# Reading a nanobody interface on RsfS

The starting design is a 123-residue nanobody that sits across helices and strands of its target, the clostridial ribosomal silencing factor RsfS. All structures and outcomes here are model predictions, untested at the bench.

Target sequence: MTSLDMTKKIASVLDAKKAQDIKAIRISKVTSIADYFIIASATNTTQVKALADEVEDQMTKLGYEPKAVEGYVSASWIVLDYYDVIVHIFCGDIREFYSLERLWSDGDSVDLSDVLTED

Starting nanobody: QVQLVESGGGLVQAGGSLRLSCAASESLSSFDVMGWFRQAPGPEREFVATILIDGDRTYYRNSVKGRFTISRDNAKNTVYLQMNNMKPEDTAVYYCAAVIYDRRRFLPDSLYWGQGTQVTVSS

The two are predicted to dock like this:
């Protein structure tokens, strides 16, 4: 699947598992390191781990393994590195402090309306 | 090794003001993000304010917006938190934090914390 298809699949997995404030940013025009960031929040570290586990499980079923998983033990910020697609899952409002979306504001926002619920 | 040292905490009456300082052991330009957290009695630190070092963009927790201002002085390697119109619910230990990102991997590279400074707002 394309990196955009992967991005949207992961967003739908996060949404189904009740992640908050799911955003995706196309960064391929800004850097060569990856094509997309996916960023989501959870209310506690248990939910952060559950979201990361579900993404990894669903992607493994589709034949994709991450290059790396970082931050799993503390779960204040978990990163799942799928090569061209980087998944960031934050606990609570620490997302605001790290300001990843703002640091990459030159990227293009990805329209996720076809994969996210409207509620 | 990076060190962050907070100062300026203390006791203030409701409606009063304090200015916190966070002195870094190296140039502020070596960081991507700096900011403040606070911890009241309870398990969790909460975000207060952040400043993006490149471009001086600032962001605040909603409950402090309009009352607190984050700023910096590059010559002194210091970040400030000006706290005005303080309320009893602002009582906490305030922590300075700084981040360097691994730009090649978009992973956390270094996260630094100060030791904290107590702020107490009496009614």
């Amino acid at each position: 699947m394309t990196s955009l298809d992967m991005t949207k699949k992961i967003a739908s997995v996060l949404d189904a598992k009740k992640a908050q404030d799911i955003k995706a940013i196309r960064i391929s025009k800004v850097t060569s390191i990856a094509d997309y960031f996916i960023i989501a929040s959870a209310t506690n570290t248990t939910q952060v781990k559950a979201l990361a586990d579900e993404v990894e499980d669903q992607m493994t079923k589709l034949g994709y393994e991450p290059k790396a998983v970082e931050g799993y033990v503390s779960a204040s910020w978990i990163v799942l590195d799928y090569y061209d697609v980087i998944v960031h899952i934050f606990c609570g409002d620490i997302r605001e402090f790290y300001s990843l979306e703002r640091l990459w504001s030159d990227g293009d926002s990805v329209d996720l309306s076809d994969v996210l619920t409207e509620d | 090794q990076v060190q962050l040292v907070e100062s300026g905490g203390g006791l203030v009456q409701a409606g009063g003001s304090l200015r916190l300082s966070c002195a870094a052991s190296e140039s502020l330009s070596s960081f991507d993000v700096m900011g403040w957290f606070r911890q009241a009695p309870g398990p969790e630190r909460e975000f207060v304010a952040t400043i993006l070092i490149d471009g001086d963009r600032t962001y605040y927790r909603n409950s402090v917006k309009g009352r607190f201002t984050i700023s910096r002085d590059n010559a002194k390697n210091t970040v400030y938190l000006q706290m005005n119109n303080m309320k009893p619910e602002d009582t906490a230990v305030y922590y300075c934090a700084a981040v360097i990102y691994d730009r090649r991997r978009f992973l956390p590279d270094s996260l630094y914390w100060g030791q904290g400074t107590q702020v107490t707002v009496s009614s």

Numbering runs sequentially along each chain, not by an antibody scheme. The binder's V33, F37, F47, T50, A97 and V99 surround the target's helical F97. CDR2 lies along target R102 and L103, framework R61 forms a salt bridge with target D93, and CDR3 reaches over the strands bearing target E70, W77 and V79. Each step mutates the parent sequence, meaning the best binder so far.

## 1. F106P

In CDR3, F106 rests against target I27, I33, F37 and W104. If the F106P variant were built, would it bind better than the parent sequence?

Prediction: Probably not; they would be about even. Proline keeps target F37 and finds W77, H88 and L100, apparently trading one hydrophobic patch for another. The parent stays.

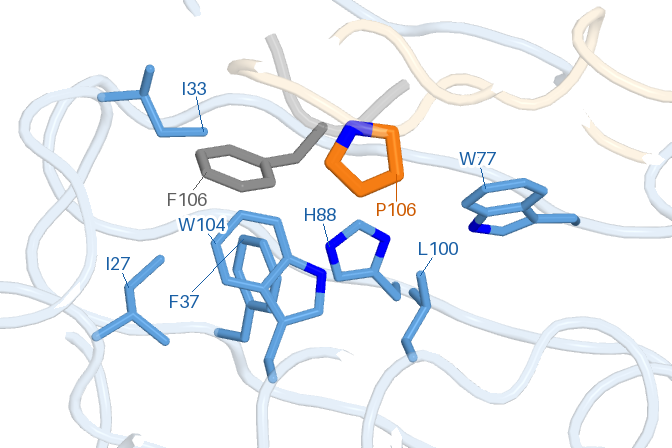
F106P near target F37, W77 and W104, with the old side chain gray, the new one orange and target residues blue. Here and below, any dashes link polar atoms that lie close in one sampled model; only those that persist from model to model count as bonds in the text.

## 2. L107S

Next door, L107 lies on target E70 and V79. Is binding worse or better with L107S?

Prediction: Neither; essentially unchanged. Serine only grazes that surface, while binder V33 and L111 pick up contacts that may compensate. The parent stays.

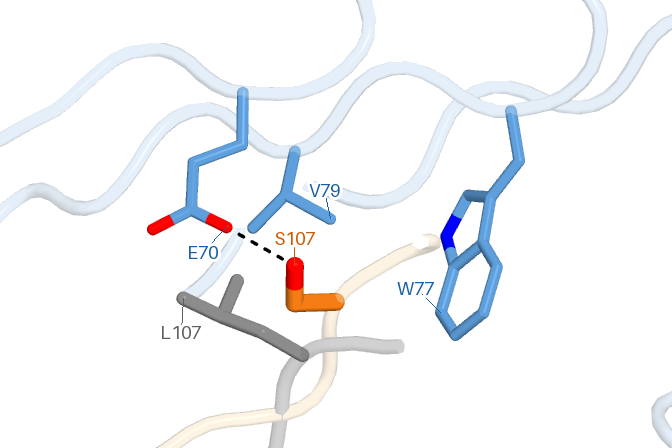
L107S beside target E70, W77 and V79.

## 3. I53L + R104Y

I53 in CDR2 has no lasting target contact, and R104 in CDR3 just brushes target I33. Gain, loss or no change?

Prediction: Gain. Neither new side chain holds a steady contact, and small shifts elsewhere do not clearly explain the result. Both mutations enter the parent sequence.

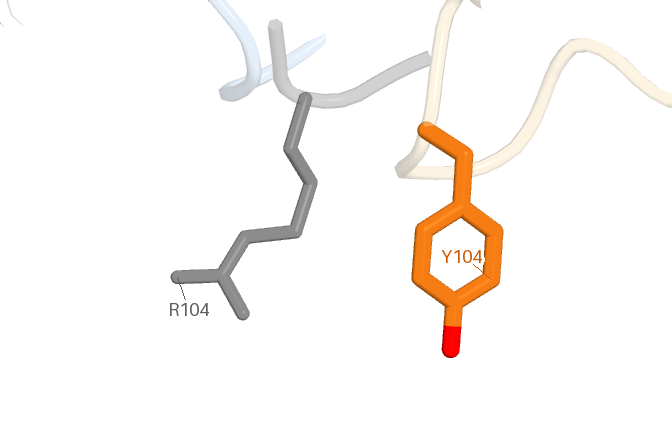
R104Y, with the old binder overlaid on the new pose and no target residue near enough to draw.

## 4. L52I + Y101P + R105L + L107D

L52 touches target S99, R102 and L103. Y101 nestles among target W77, Y98, L100 and L103 and hydrogen-bonds to the Y98 backbone. R105 is free, and L107 meets target E70. Would this variant outbind the parent?

Prediction: Probably not; it would fall far short. I52 keeps only target L103, P101 and L105 hold nothing, and D107 brings negative charge near target E70. Lost packing and repulsion may both contribute.

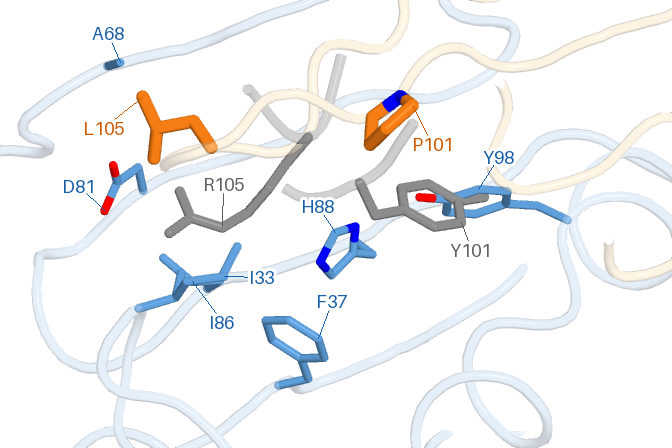
Y101P and R105L with target residues including I33, D81 and Y98.

## 5. L52Q + Y59F + Y101H + L107V

L52, Y101 and L107 start from those same contacts, and Y59 in CDR2 leans on target R102. Is binding worse or better?

Prediction: Worse. Q52, F59 and V107 retain most of the old contacts, but H101 loses all of the tyrosine's. That is a plausible cause, though four simultaneous mutations leave it unproven.

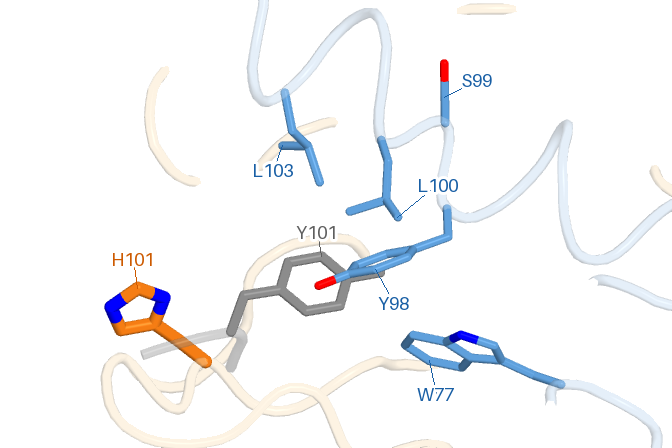
Y101H near target W77, Y98, L100 and L103.

## 6. F106P + L107S + D109E + S110Y

In the current parent, F106 only skims target E70 and W77, L107 contacts E70, and D109 and S110 have no steady partner. Gain, loss or no change?

Prediction: Gain. P106 settles among target F37, W77, Y98 and W104, and S107 hydrogen-bonds to target E70. E109 also touches E70 despite their like charges, while Y110 stays free. Binder D32 and V33 engage target Y98 as Y101 gives up its hydrogen bond there.

The first two mutations were neutral singly in the starting design, so the benefit may depend on their combination or surroundings. All four are carried forward.

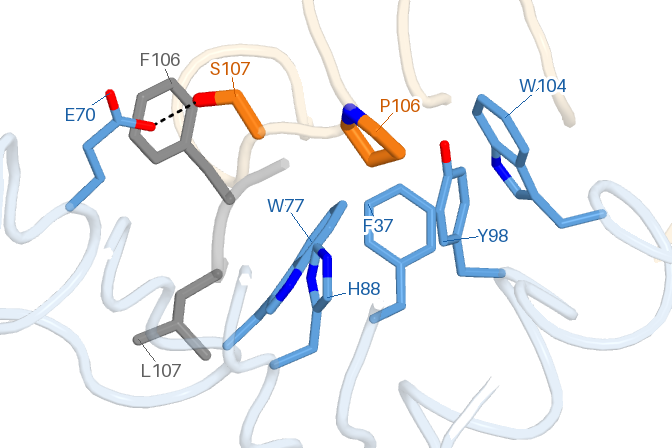
F106P and L107S near target F37, E70, W77 and Y98, with the old binder overlaid on the new pose.

## 7. T50R

T50 in CDR2 touches target F97 and hydrogen-bonds to its backbone. Would a T50R variant beat the parent at binding?

Prediction: Probably not; it would trail badly. Arginine still touches F97 and bonds to target S99, but the backbone bond disappears, as do the contacts of binder D32 and V33 with target Y98. This snug site seems to suit a short polar side chain.

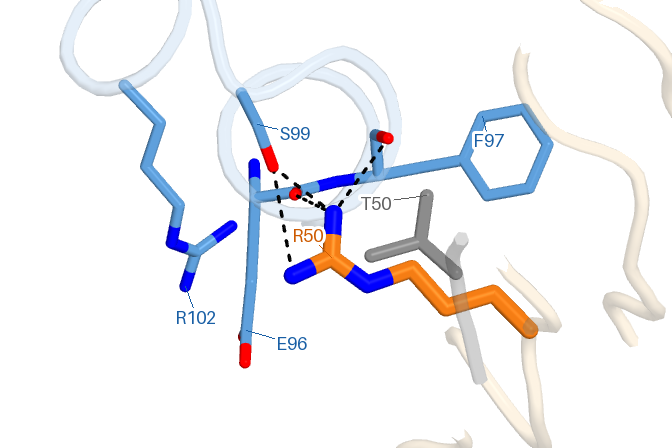
T50R beside target E96, F97, S99 and R102.

## 8. P108T

P108 in CDR3 lies across target E70, G71, W77 and V79. Is binding worse or better with threonine?

Prediction: Much worse. T108 makes no steady contact, and binder D32 and V33 again release target Y98. Proline's ring probably supplies both a packing surface and a backbone constraint that positions the loop.

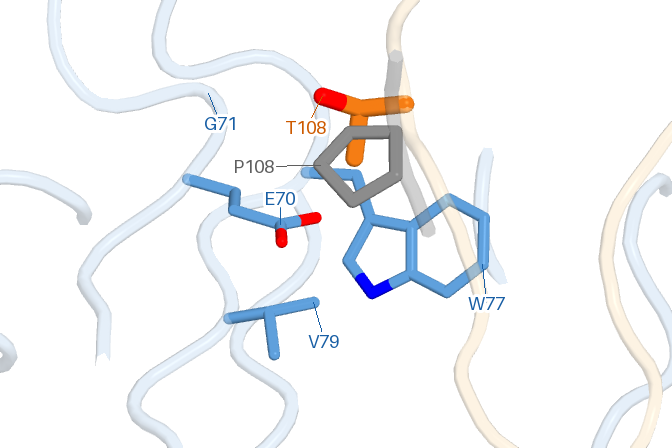
P108T with target E70, G71, W77 and V79.

## 9. S107L

S107 hydrogen-bonds to target E70, and this mutation restores the original leucine. Gain, loss or no change?

Prediction: A large loss. Leucine packs against target E70 and V79, but cannot supply the hydrogen bond, and the D32 and V33 contacts with target Y98 vanish. Since the two residues tied in step 2, serine's value appears to depend on the remodelled loop around it.

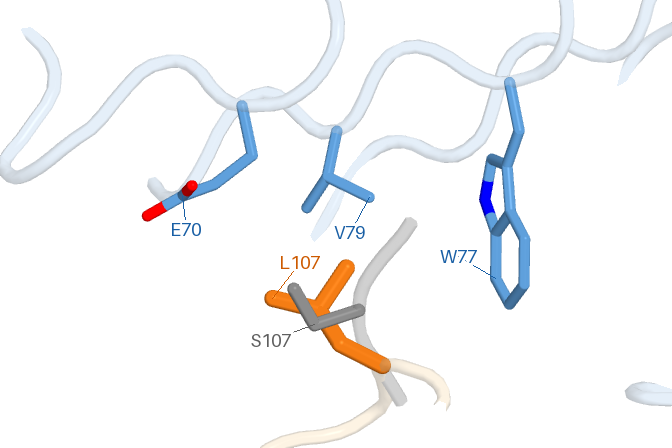
S107L beside target E70, W77 and V79.

## 10. Y59S + R105P

Y59 rests on target R102. R105 now forms salt bridges with target E70 and D81 and touches I86. Would this variant bind better than the parent?

Prediction: Probably not; it would be far behind. S59 swaps its packing for a hydrogen bond to target E96, and P105 reaches only target V79. Losing the positive charge between two acids is a likely cost, although the mutations are not separated.

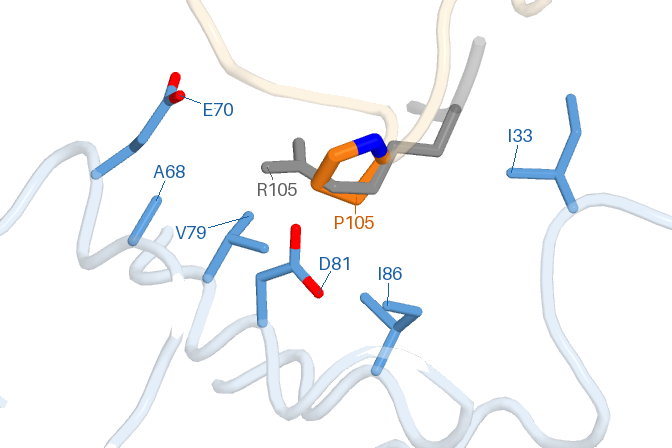
R105P among target residues including E70, V79, D81 and I86.

## 11. V33E + P106T + E109R + L111W

V33 in CDR1 contacts target F97, Y98 and L103, and P106 occupies its aromatic patch. E109 sits against target E70, while L111 grazes target S76 and F97. Is binding worse or better?

Prediction: Much worse. The model finds no reliable placement for the binder, so there are no new contacts to interpret. Putting a charge at hydrophobic position 33 is one possible cause.

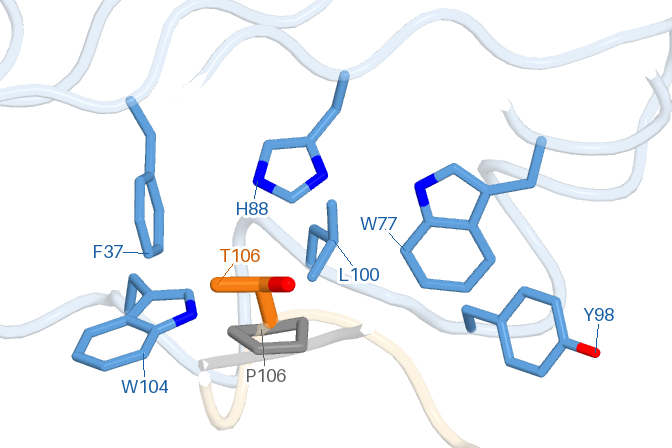
P106T with target residues including F37, W77, Y98 and W104.

## 12. D54I + P106Y + S107F + L111M

D54 in CDR2 brushes target L103, and L111 is similarly peripheral. P106 holds the aromatic patch, and S107 bonds to target E70. Gain, loss or no change?

Prediction: A large loss. Again the binder's position is uncertain. Two bulky rings may crowd a turn suited to proline and serine, but no single mutation can be blamed.

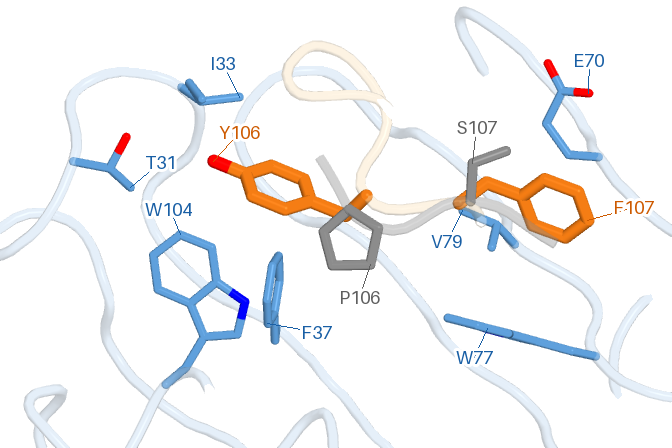
P106Y and S107F near target F37, E70, W77 and V79.

## 13. R103G

R103 in CDR3 has no lasting contact with the target. Would an R103G variant outbind the parent?

Prediction: Most likely, yes. Glycine barely reaches target I33, and binder R105 gains packing on that residue. Extra backbone freedom may help the loop settle, though such small contact changes explain little. R103G joins the parent sequence.

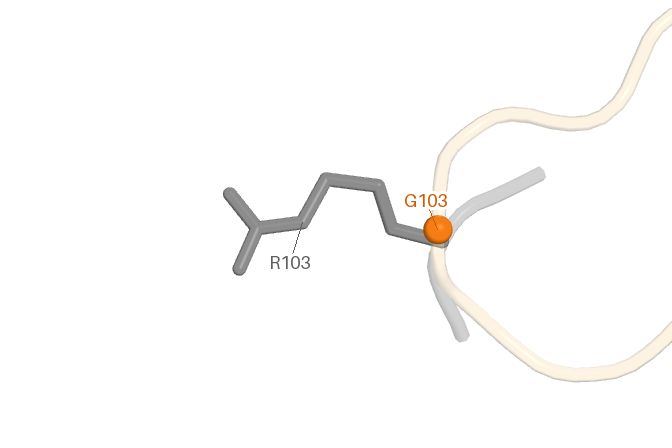
R103G, with no target residue near enough to draw.

## 14. R105F + P108A

R105 bridges target E70 and D81 while lying along I33, V79 and I86. P108 covers target E70, G71, W77 and V79. Is binding worse or better?

Prediction: Much worse. F105 keeps much of the packing but neither salt bridge, and A108 retains only target W77. Together with steps 8 and 10, this suggests that hydrophobic contact alone cannot replace the charge and the proline ring.

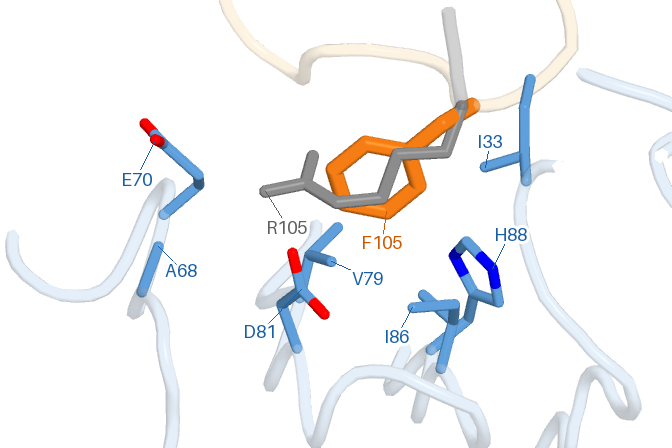
R105F among target residues including E70, V79, D81 and I86.

## 15. D32W + V99Y

D32 in CDR1 hydrogen-bonds to target Y98, and V99 in CDR3 fits against target W77, F97 and Y98. Gain, loss or no change?

Prediction: A large loss. W32 reaches target R102, L103 and the Y98 backbone, but Y99 loses target F97, and binder V33 loses target Y98 and L103. The larger rings seem to displace a close fit.

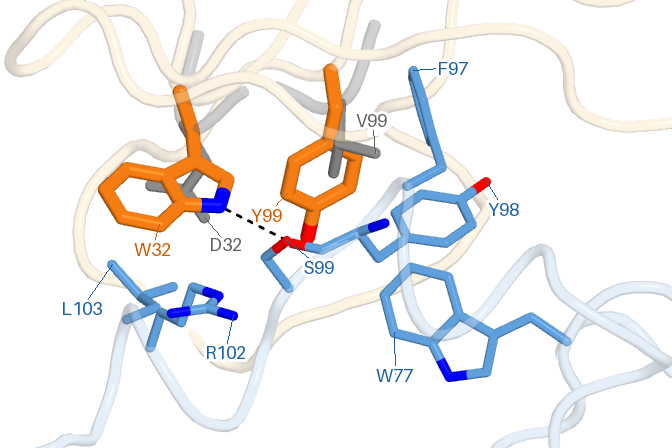
V99Y and D32W around target W77, F97, Y98 and L103.

## 16. D32S + A97K + S107N + L111V

D32 and S107 hydrogen-bond to target Y98 and E70, respectively. A97, at the base of CDR3, touches target F97, which L111 only skims. Would this variant beat the parent at binding?

Prediction: Probably not; it would fall far short. The binder shifts, S32 and N107 lose their partners, and V111 grazes target Y98. K97 still meets target F97, but its length and charge may fit poorly there.

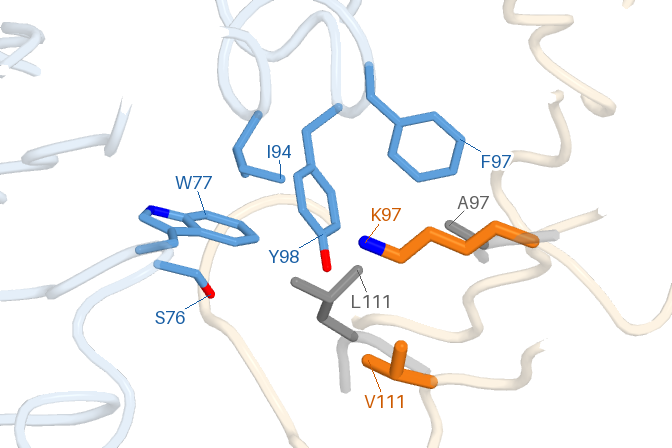
A97K and L111V near target W77, I94, F97 and Y98.

## The resulting design

The best design comes from step 13 and carries I53L + R103G + R104Y + F106P + L107S + D109E + S110Y. It is predicted to bind far better than the start, with a confidently modelled interface in which Y104 also hydrogen-bonds to target K67.

Final nanobody: QVQLVESGGGLVQAGGSLRLSCAASESLSSFDVMGWFRQAPGPEREFVATILLDGDRTYYRNSVKGRFTISRDNAKNTVYLQMNNMKPEDTAVYYCAAVIYDGYRPSPEYLYWGQGTQVTVSS

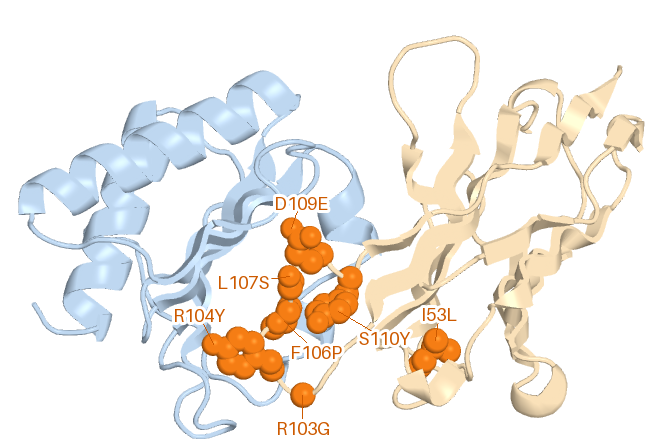
The final complex, with the target pale blue, the binder pale orange and side chains that differ from the start as orange spheres.

## What RsfS asks of a binder

The predictions favor a close fit around target F97 and Y98. Binder F37 and F47 supply aromatic walls, V33, A97 and V99 add compact hydrophobic surfaces, and T50 and D32 provide short hydrogen-bonding groups. Alongside, R61 pairs with target D93, and L52, R57 and Y59 line target R102 and L103.

Over the strands, they favor arginine at binder position 105 for target E70 and D81, prolines at 106 and 108 against the hydrophobic surface around target W77, and serine between them to bond with E70. Glycine is preferred to arginine at 103, though it hardly touches the target.

They argue most directly against arginine at 50, threonine at 108 and leucine at 107 in the remodelled loop. Combined mutations also warn, less conclusively, against removing the charge at 105, replacing Y101, or adding bulk or charge around target F97 and Y98.